Q: The target is a MerR family transcriptional regulator from Actinomycetes, possibly a single domain: MTVLPFDLHHDLITVAQAAELAGVTDDVIRQWKRRGHLEPAGTDDDGRPMFTGIAVLRAEAKTRKGARRYPTPAPTERDHLTNSA

The starting minibinder is: SLLEEELRRRVEAAARRLPRPYPREEIDRFVRNFAEAIRIGPDSPEYERAVENIDSGFMAEIFRAYGVTSEEIVELAERPPGALVRRFLEILAQ

In silico complex, binder last:
């Protein structure tokens, strides 16, 4: 429900928390894990992967920089202002 | 204190940019821990622990809401303790 506070280095977060932090969907987080861009740092009690916030942010930085996911704030926009809101 | 009151107001305003509300108790704790780290200061042997009490995940969410890239957040987090804290203060001061 409400996201609990966590430390980027020491706490582990779920796929859902990772998705929220990185501004992507759960499926994208799972894709990053599958492709080796995001290594889990542990598992929860149900065996689901958990990550550090740092690893999640690093994966987002790498994939956004080198990929076509949101290639521009809006296609062909000259003003590189992305307003998700 | 005046510092904590100002920090609280700015943190609450910043938290309104987040996609979901942050619990009042968590904001109160964040402000208290943040102010404590400021008072302790980077030259104290207690500084690293004081900074660890600050929710860096919350800071990261705020950073992203203010347009700070994940690459910059990672770079700050990999620096010595307090780089994130100092940057957060800059965001709040705008």
């Amino acid at each position: 429900m409400t996201v609990l506070p966590f430390d980027l280095h020491h706490d582990l977060i779920t796929v859902a928390q990772a998705a929220e932090l990185a501004g992507v969907t759960d499926d994208v987080i799972r894709q990053w894990k599958r492709r080796g861009h995001l290594e889990p740092a542990g598992t929860d009690d149900d065996g689901r992967p958990m990550f550090t916030g740092i690893a999640v942010l690093r994966a987002e930085a790498k994939t956004r920089k080198g990929a076509r996911r949101y290639p521009t704030p809006a296609p062909t926009e000259r003003d590189h202002l992305t307003n998700s809101a | 204190s005046l510092l904590e009151e100002e920090l609280r107001r700015r943190v609450e305003a910043a938290a309104r940019r987040l996609p979901r509300p942050y619990p009042r108790e968590e904001i109160d704790r964040f402000v208290r821990n943040f102010a404590e780290a400021i008072r302790i200061g980077p030259d104290s042997p207690e500084y690293e622990r004081a900074v660890e009490n600050i929710d860096s995940g919350f800071m990261a969410e705020i950073f992203r809401a203010y347009g700070v890239t994940s690459e910059e957040i990672v770079e700050l987090a990999e620096r010595p303790p307090g780089a994130l804290v100092r940057r957060f203060l800059e965001i709040l001061a705008q």

A: All structures and outcomes here are computed predictions, with no experimental confirmation.

Q: What does the first step, L84M, do?

A: It is predicted to be neutral. Leu84, in binder helix 6, has no consistent target contact. Methionine reaches target Leu8, but binder Asp55 stops packing against target Phe6. The starting design remains the parent sequence, on which the next edit is made.

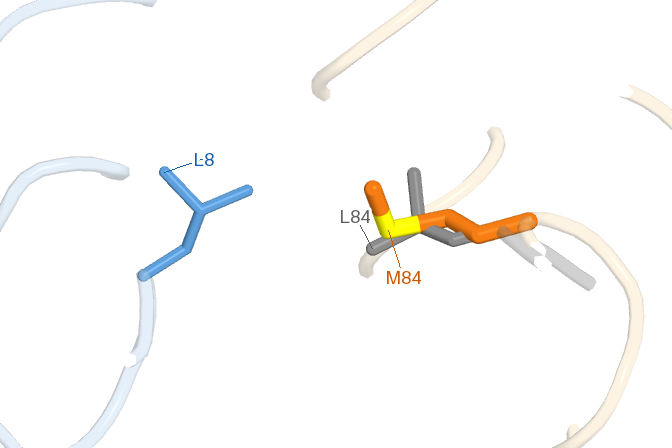
L84M beside target Leu8, with the old side chain gray, the new one orange and target residues blue. The close-ups each come from a single predicted structure, whose polar contacts are dashed; the description keeps to bonds found in a majority of the models.

Q: What about E26V with R79S?

A: The pair is predicted to be beneficial and joins the parent sequence. In helix 2, Glu26 rests against target Pro5, whereas valine meets target Val3, plausibly a better match for this nonpolar stretch. Loop position 79 has no lasting contact either way, though neither edit can be credited alone.

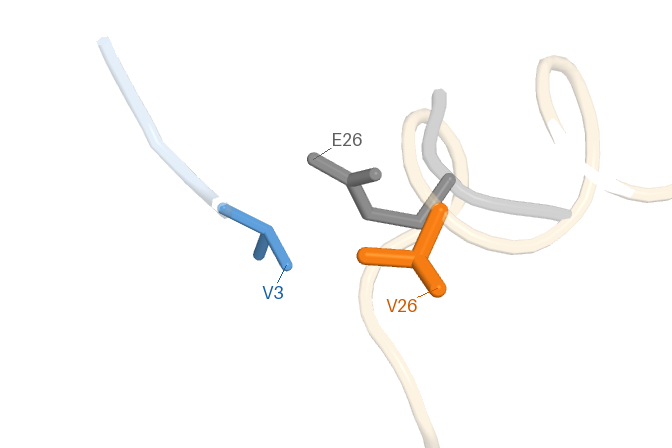
E26V near target Val3, with the old binder overlaid on the new pose.

Q: And F63L with E78D?

A: This variant outperforms the parent sequence in silico and replaces it. In helix 5, the shorter Asp78 keeps the salt bridge to target Arg58 and hydrogen-bonds to target His9, which loses its bond to the backbone of binder Ala77. Binder Glu71 also meets target Lys65. Position 63 makes no steady target contact before or after, but could contribute indirectly.

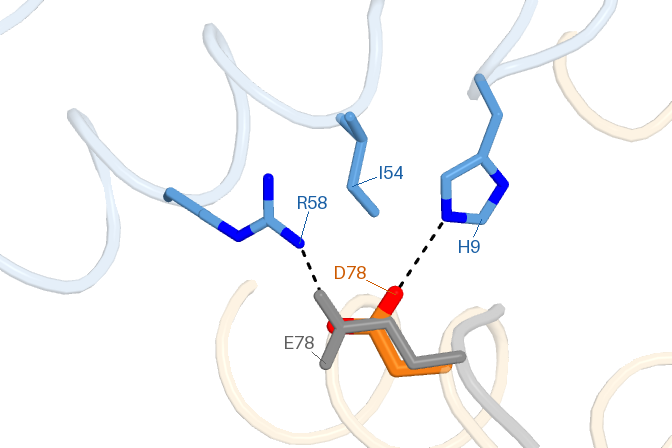
E78D with target His9, Ile54 and Arg58.

Q: How does D55L fare?

A: It is predicted to be strongly deleterious and is dropped. The binder's loop residue Asp55 lies against target Pro5 and hydrogen-bonds to the target's Phe6 backbone. Leucine engages target Leu8 instead, the pose shifts, and binder Ser56 loses its hydrogen bonds to target Asp7 and Leu8. Aspartate's polar side chain probably helps align the binder with this target loop.

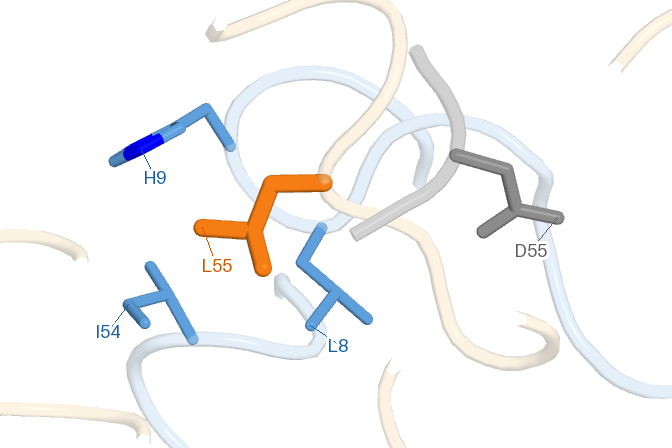
D55L with target Leu8, His9 and Ile54, the old binder overlaid on the new pose.

Q: What happens with V74A and A77I?

A: They are predicted to destabilize the complex severely and are discarded. In helix 5, Val74 sits against target Ile54, Leu57 and Arg58, while Ala77 only grazes the target. The variant cannot be placed reliably, so its contacts are unknown. Lost packing at 74 or crowding at 77 could be responsible.

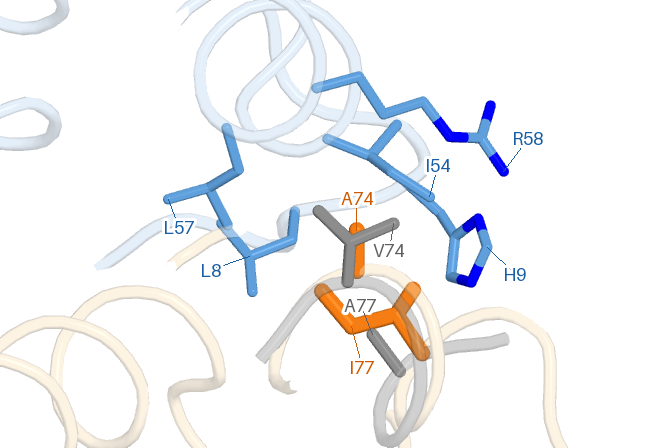
V74A and A77I with target Leu8, His9, Ile54, Leu57 and Arg58.

Q: What about R64V with S70Q?

A: This step is expected to reduce affinity sharply, so the parent sequence stands. Binder Arg64, in helix 4, hydrogen-bonds to the backbone of target Leu21 and Ala22 and forms a salt bridge with target Glu60. Binder Ser70, in helix 5, bonds to that same glutamate. No trustworthy pose emerges for the variant. Valine cannot supply arginine's polar contacts, and glutamine may be too long.

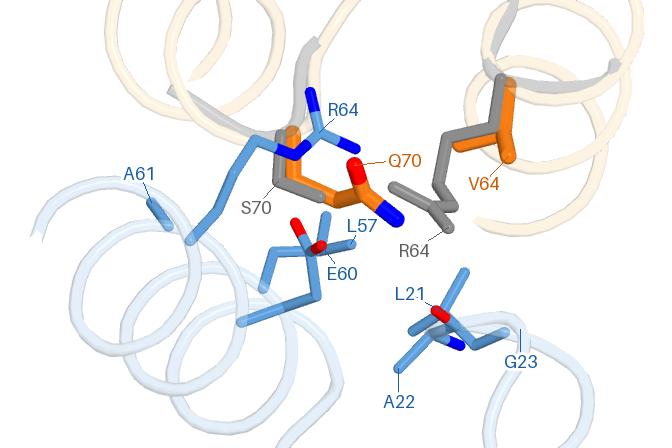
R64V and S70Q overlaid on the earlier pose, with target Leu21, Ala22, Leu57 and Glu60.

Q: And V74L with L84T?

A: The pair underperforms in silico and is not kept. Leu74 touches the same target residues as valine, while Thr84 gives up a faint contact with target Leu8. Elsewhere, the losses include binder Asp78's bond to target His9 and binder Ser70's packing against target Glu60. The larger leucine may nudge helix 5, although its effect is not isolated.

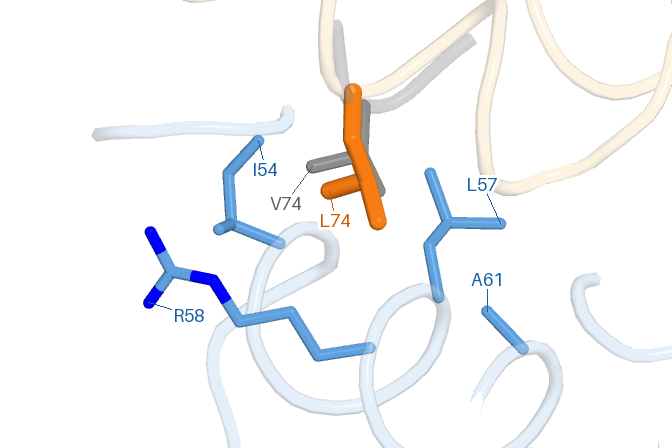
V74L with target Ile54, Leu57, Arg58 and Ala61.

Q: What does E61L do?

A: It is expected to enhance affinity and is carried forward. Glu61, in helix 4, only skims the target, whereas leucine settles against target Glu20 and Leu21. Binder Tyr22 gains a hydrogen bond to that glutamate as binder Arg20 stops packing against it. The benefit likely comes from adding nonpolar contact and removing a negative charge near an acidic residue.

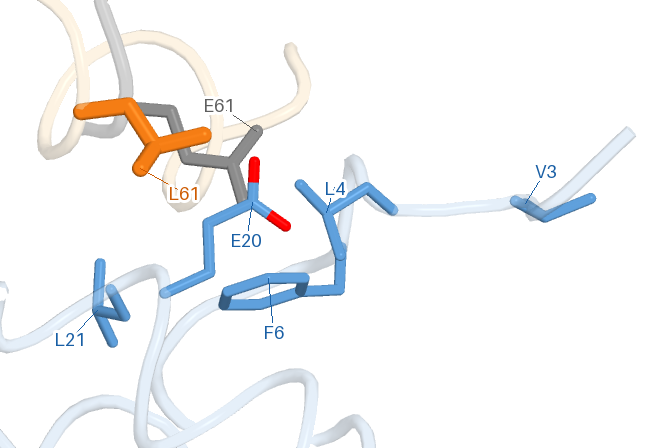
E61L with target Val3, Leu4, Phe6, Glu20 and Leu21.

Q: How about A60L with E71L?

A: Together they are predicted to be very harmful and are rejected. Ala60, in helix 4, touches target Leu8, while Glu71, in helix 5, just brushes target Ala61 and Lys65. The variant's placement is too uncertain to read contacts from. Leucine may overfill the space at 60, but the other edit could also matter.

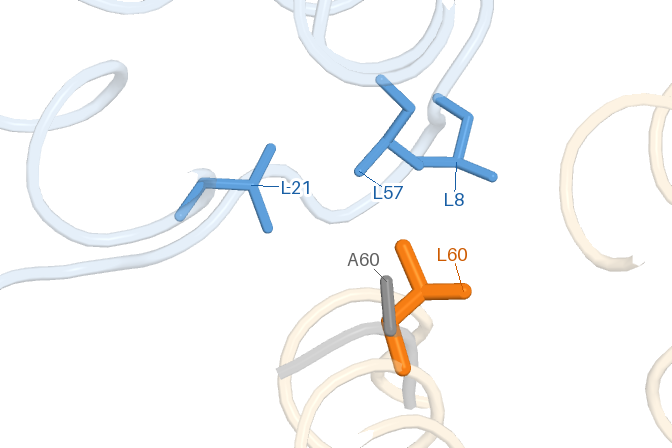
A60L with target Leu8, Leu21 and Leu57.

Q: What comes of R29G with D78N?

A: This step is predicted to be harmless, but without a gain it is not adopted. Gly29, in helix 2, removes a marginal contact with target Pro5. Asn78 keeps the hydrogen bond to target His9 and loses the salt bridge to target Arg58, suggesting that the charge at 78 is dispensable.

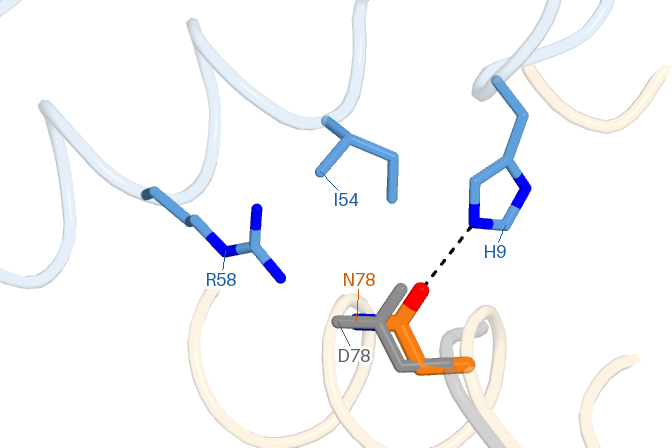
D78N with target His9, Ile54 and Arg58.

Q: And R64L with S70V?

A: The combination is predicted to be deleterious and is set aside. Leu64 touches target Tyr70 but loses arginine's backbone bonds and salt bridge. Val70 fits against target Leu57, Glu60 and Ala61 as serine does, but has no hydroxyl to offer. Target Glu60 thus loses two polar partners, which packing apparently cannot replace.

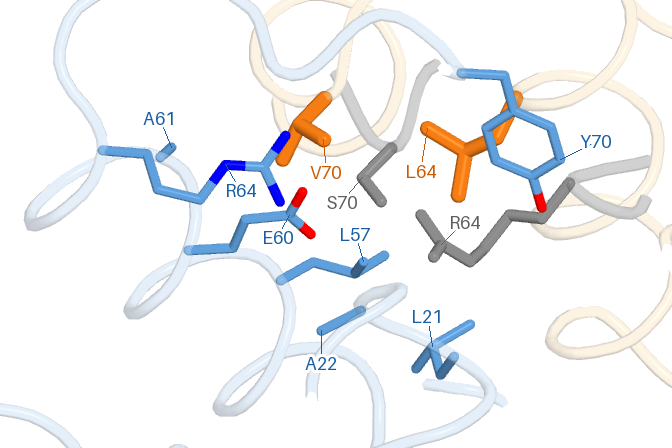
R64L and S70V with target Leu21, Ala22, Leu57, Glu60, Ala61 and Tyr70.

Q: What about Y22K with V26Y?

A: They perform on a par with the parent sequence in silico, and it stays unchanged. Loop residue Tyr22 touches target Leu4 and hydrogen-bonds to target Glu20. Lysine instead forms a salt bridge with that glutamate while binder Arg20 loses its own, perhaps an even trade. Tyr26 contacts target Pro5, as valine does in the parent sequence.

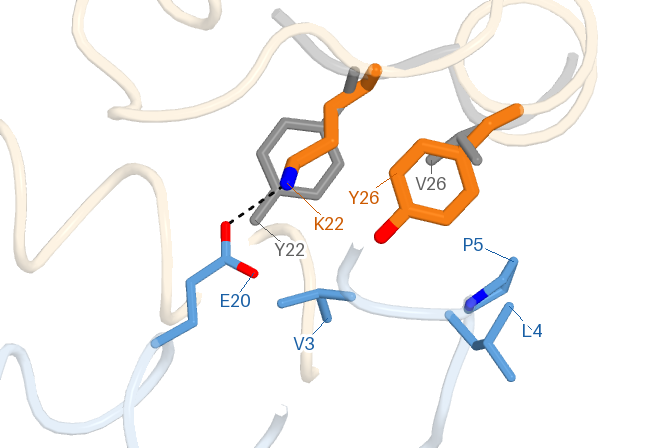
Y22K and V26Y with target Val3, Leu4, Pro5 and Glu20.

Q: How do S56N and I73Y fare?

A: They underperform by a wide margin in silico and are dropped. In helix 4, Asn56 keeps serine's bond to the target's Leu8 backbone but loses the one to target Asp7. In helix 5, Tyr73 extends isoleucine's contact with target Leu57 to target Leu8 and Ile54, which lose their packing with binder Ala60 and Val74. The ring may displace its neighbours, though either edit could be at fault.

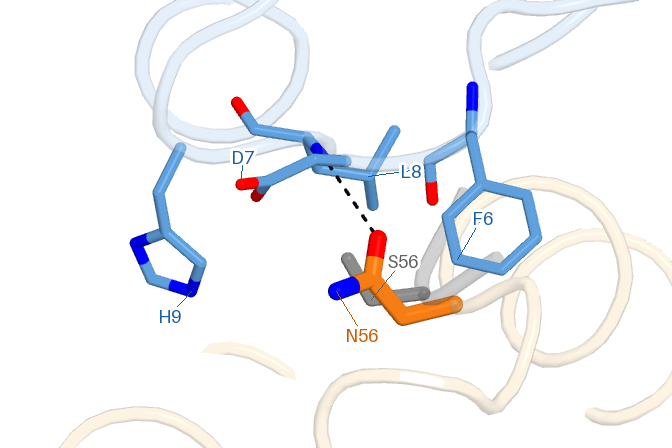
S56N with target Phe6, Asp7, Leu8 and His9.

Q: What does L61F with R64Q do?

A: It is predicted to destabilize the complex and is not retained. Phe61 keeps leucine's contacts and adds target Phe6. Gln64 still bonds to the target's Leu21 backbone but loses target Ala22 and the salt bridge to target Glu60. That thinner polar network is a likely cause, consistent with the other replacements of binder Arg64.

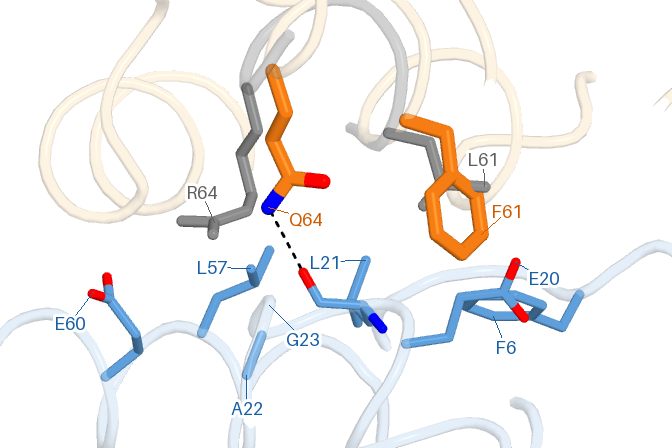
L61F and R64Q with target Phe6, Glu20, Leu21, Ala22 and Glu60.

Q: And G57F with S79G?

A: The predicted effect is neutral, so neither is kept. In helix 4, Phe57 preserves glycine's backbone bond with target Phe6 and adds packing against target Pro5, Phe6, Ile13 and Leu21. However, binder Asp55 leaves target Pro5, and binder Ser56 loses its bond to target Asp7, possibly cancelling the gain. Position 79 still has no regular contact.

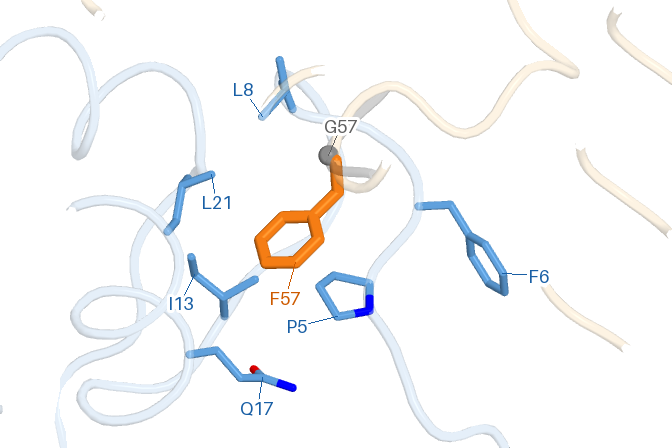
G57F with target Pro5, Phe6, Leu8, Ile13, Gln17 and Leu21.

Q: What about E52K with S70H?

A: This step is expected to reduce affinity greatly and is discarded. Position 52, in helix 3, remains at the fringe of the interface. His70 still hydrogen-bonds to target Glu60 but no longer rests on target Ala61. Binder Arg64 loses its salt bridge, and binder Ile73 loses target Leu57. The ring may be too bulky for serine's place, though a role for Lys52 is not excluded.

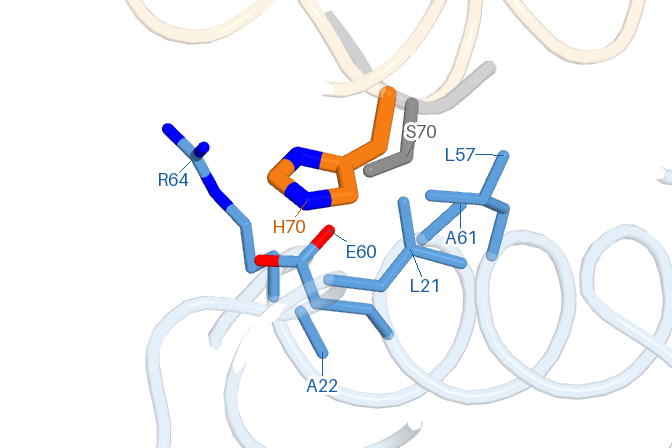
S70H with target Leu21, Ala22, Leu57, Glu60, Ala61 and Arg64.

Q: How does T69E with D78E turn out?

A: It is predicted to be neutral, and the parent sequence holds. Loop position 69, previously without a stable contact, gains a salt bridge to the target's Arg64. Glu78 keeps its bridge to target Arg58, while target His9 switches its hydrogen bond back to binder Ala77's backbone. The contacts do not explain why the extra bridge brings no gain.

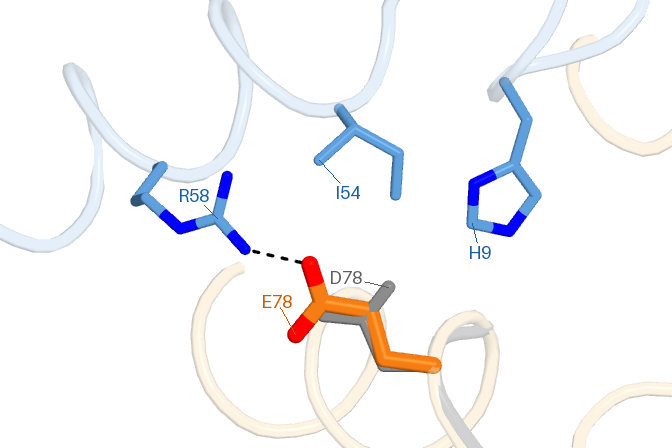
D78E with target His9, Ile54 and Arg58.

Q: Which design is best overall?

A: The one carrying E26V, E61L, F63L, E78D and R79S, which far outperforms the start in silico and has a confidently predicted interface. Its sequence is: SLLEEELRRRVEAAARRLPRPYPREVIDRFVRNFAEAIRIGPDSPEYERAVENIDSGFMALILRAYGVTSEEIVELADSPPGALVRRFLEILAQ

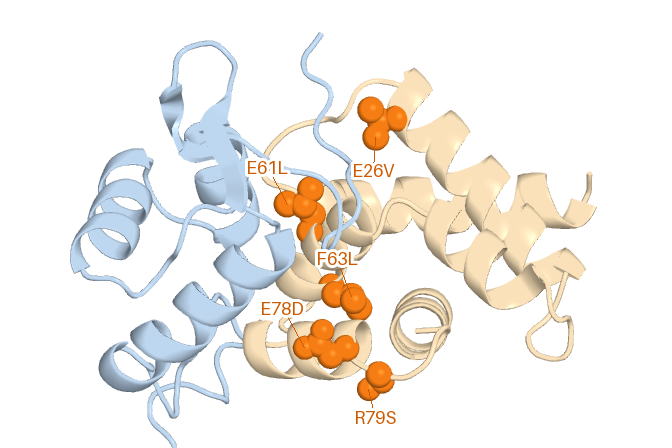
The final complex, with the target pale blue, the binder pale orange and side chains that differ from the start as orange spheres.

Q: What does this target want from a binder?

A: The predictions favor polar anchors surrounded by moderately sized nonpolar side chains. Along the target loop from Pro5 to Leu8, they favor binder Asp55 and Ser56, a backbone hydrogen bond from position 57 and a small Ala60. Target Glu60 is best served by binder Arg64 and Ser70, with the arginine also holding the backbone of target Leu21 and Ala22.

For packing, binder Leu61 suits target Glu20 and Leu21, and is the only improvement traced to a single edit. Binder Ile73 and Val74 cover the target helix around Leu57. Binder position 78 accepts aspartate, asparagine or glutamate near target His9 and Arg58, and positions 22 and 26 also appear tolerant.

The predictions argue against leucine at binder position 55 and, on the evidence of paired edits, against replacing Arg64, resizing Val74 or enlarging positions 56, 60, 70, 73 and 77. Added contacts seem to help only when the existing polar anchors stay in place.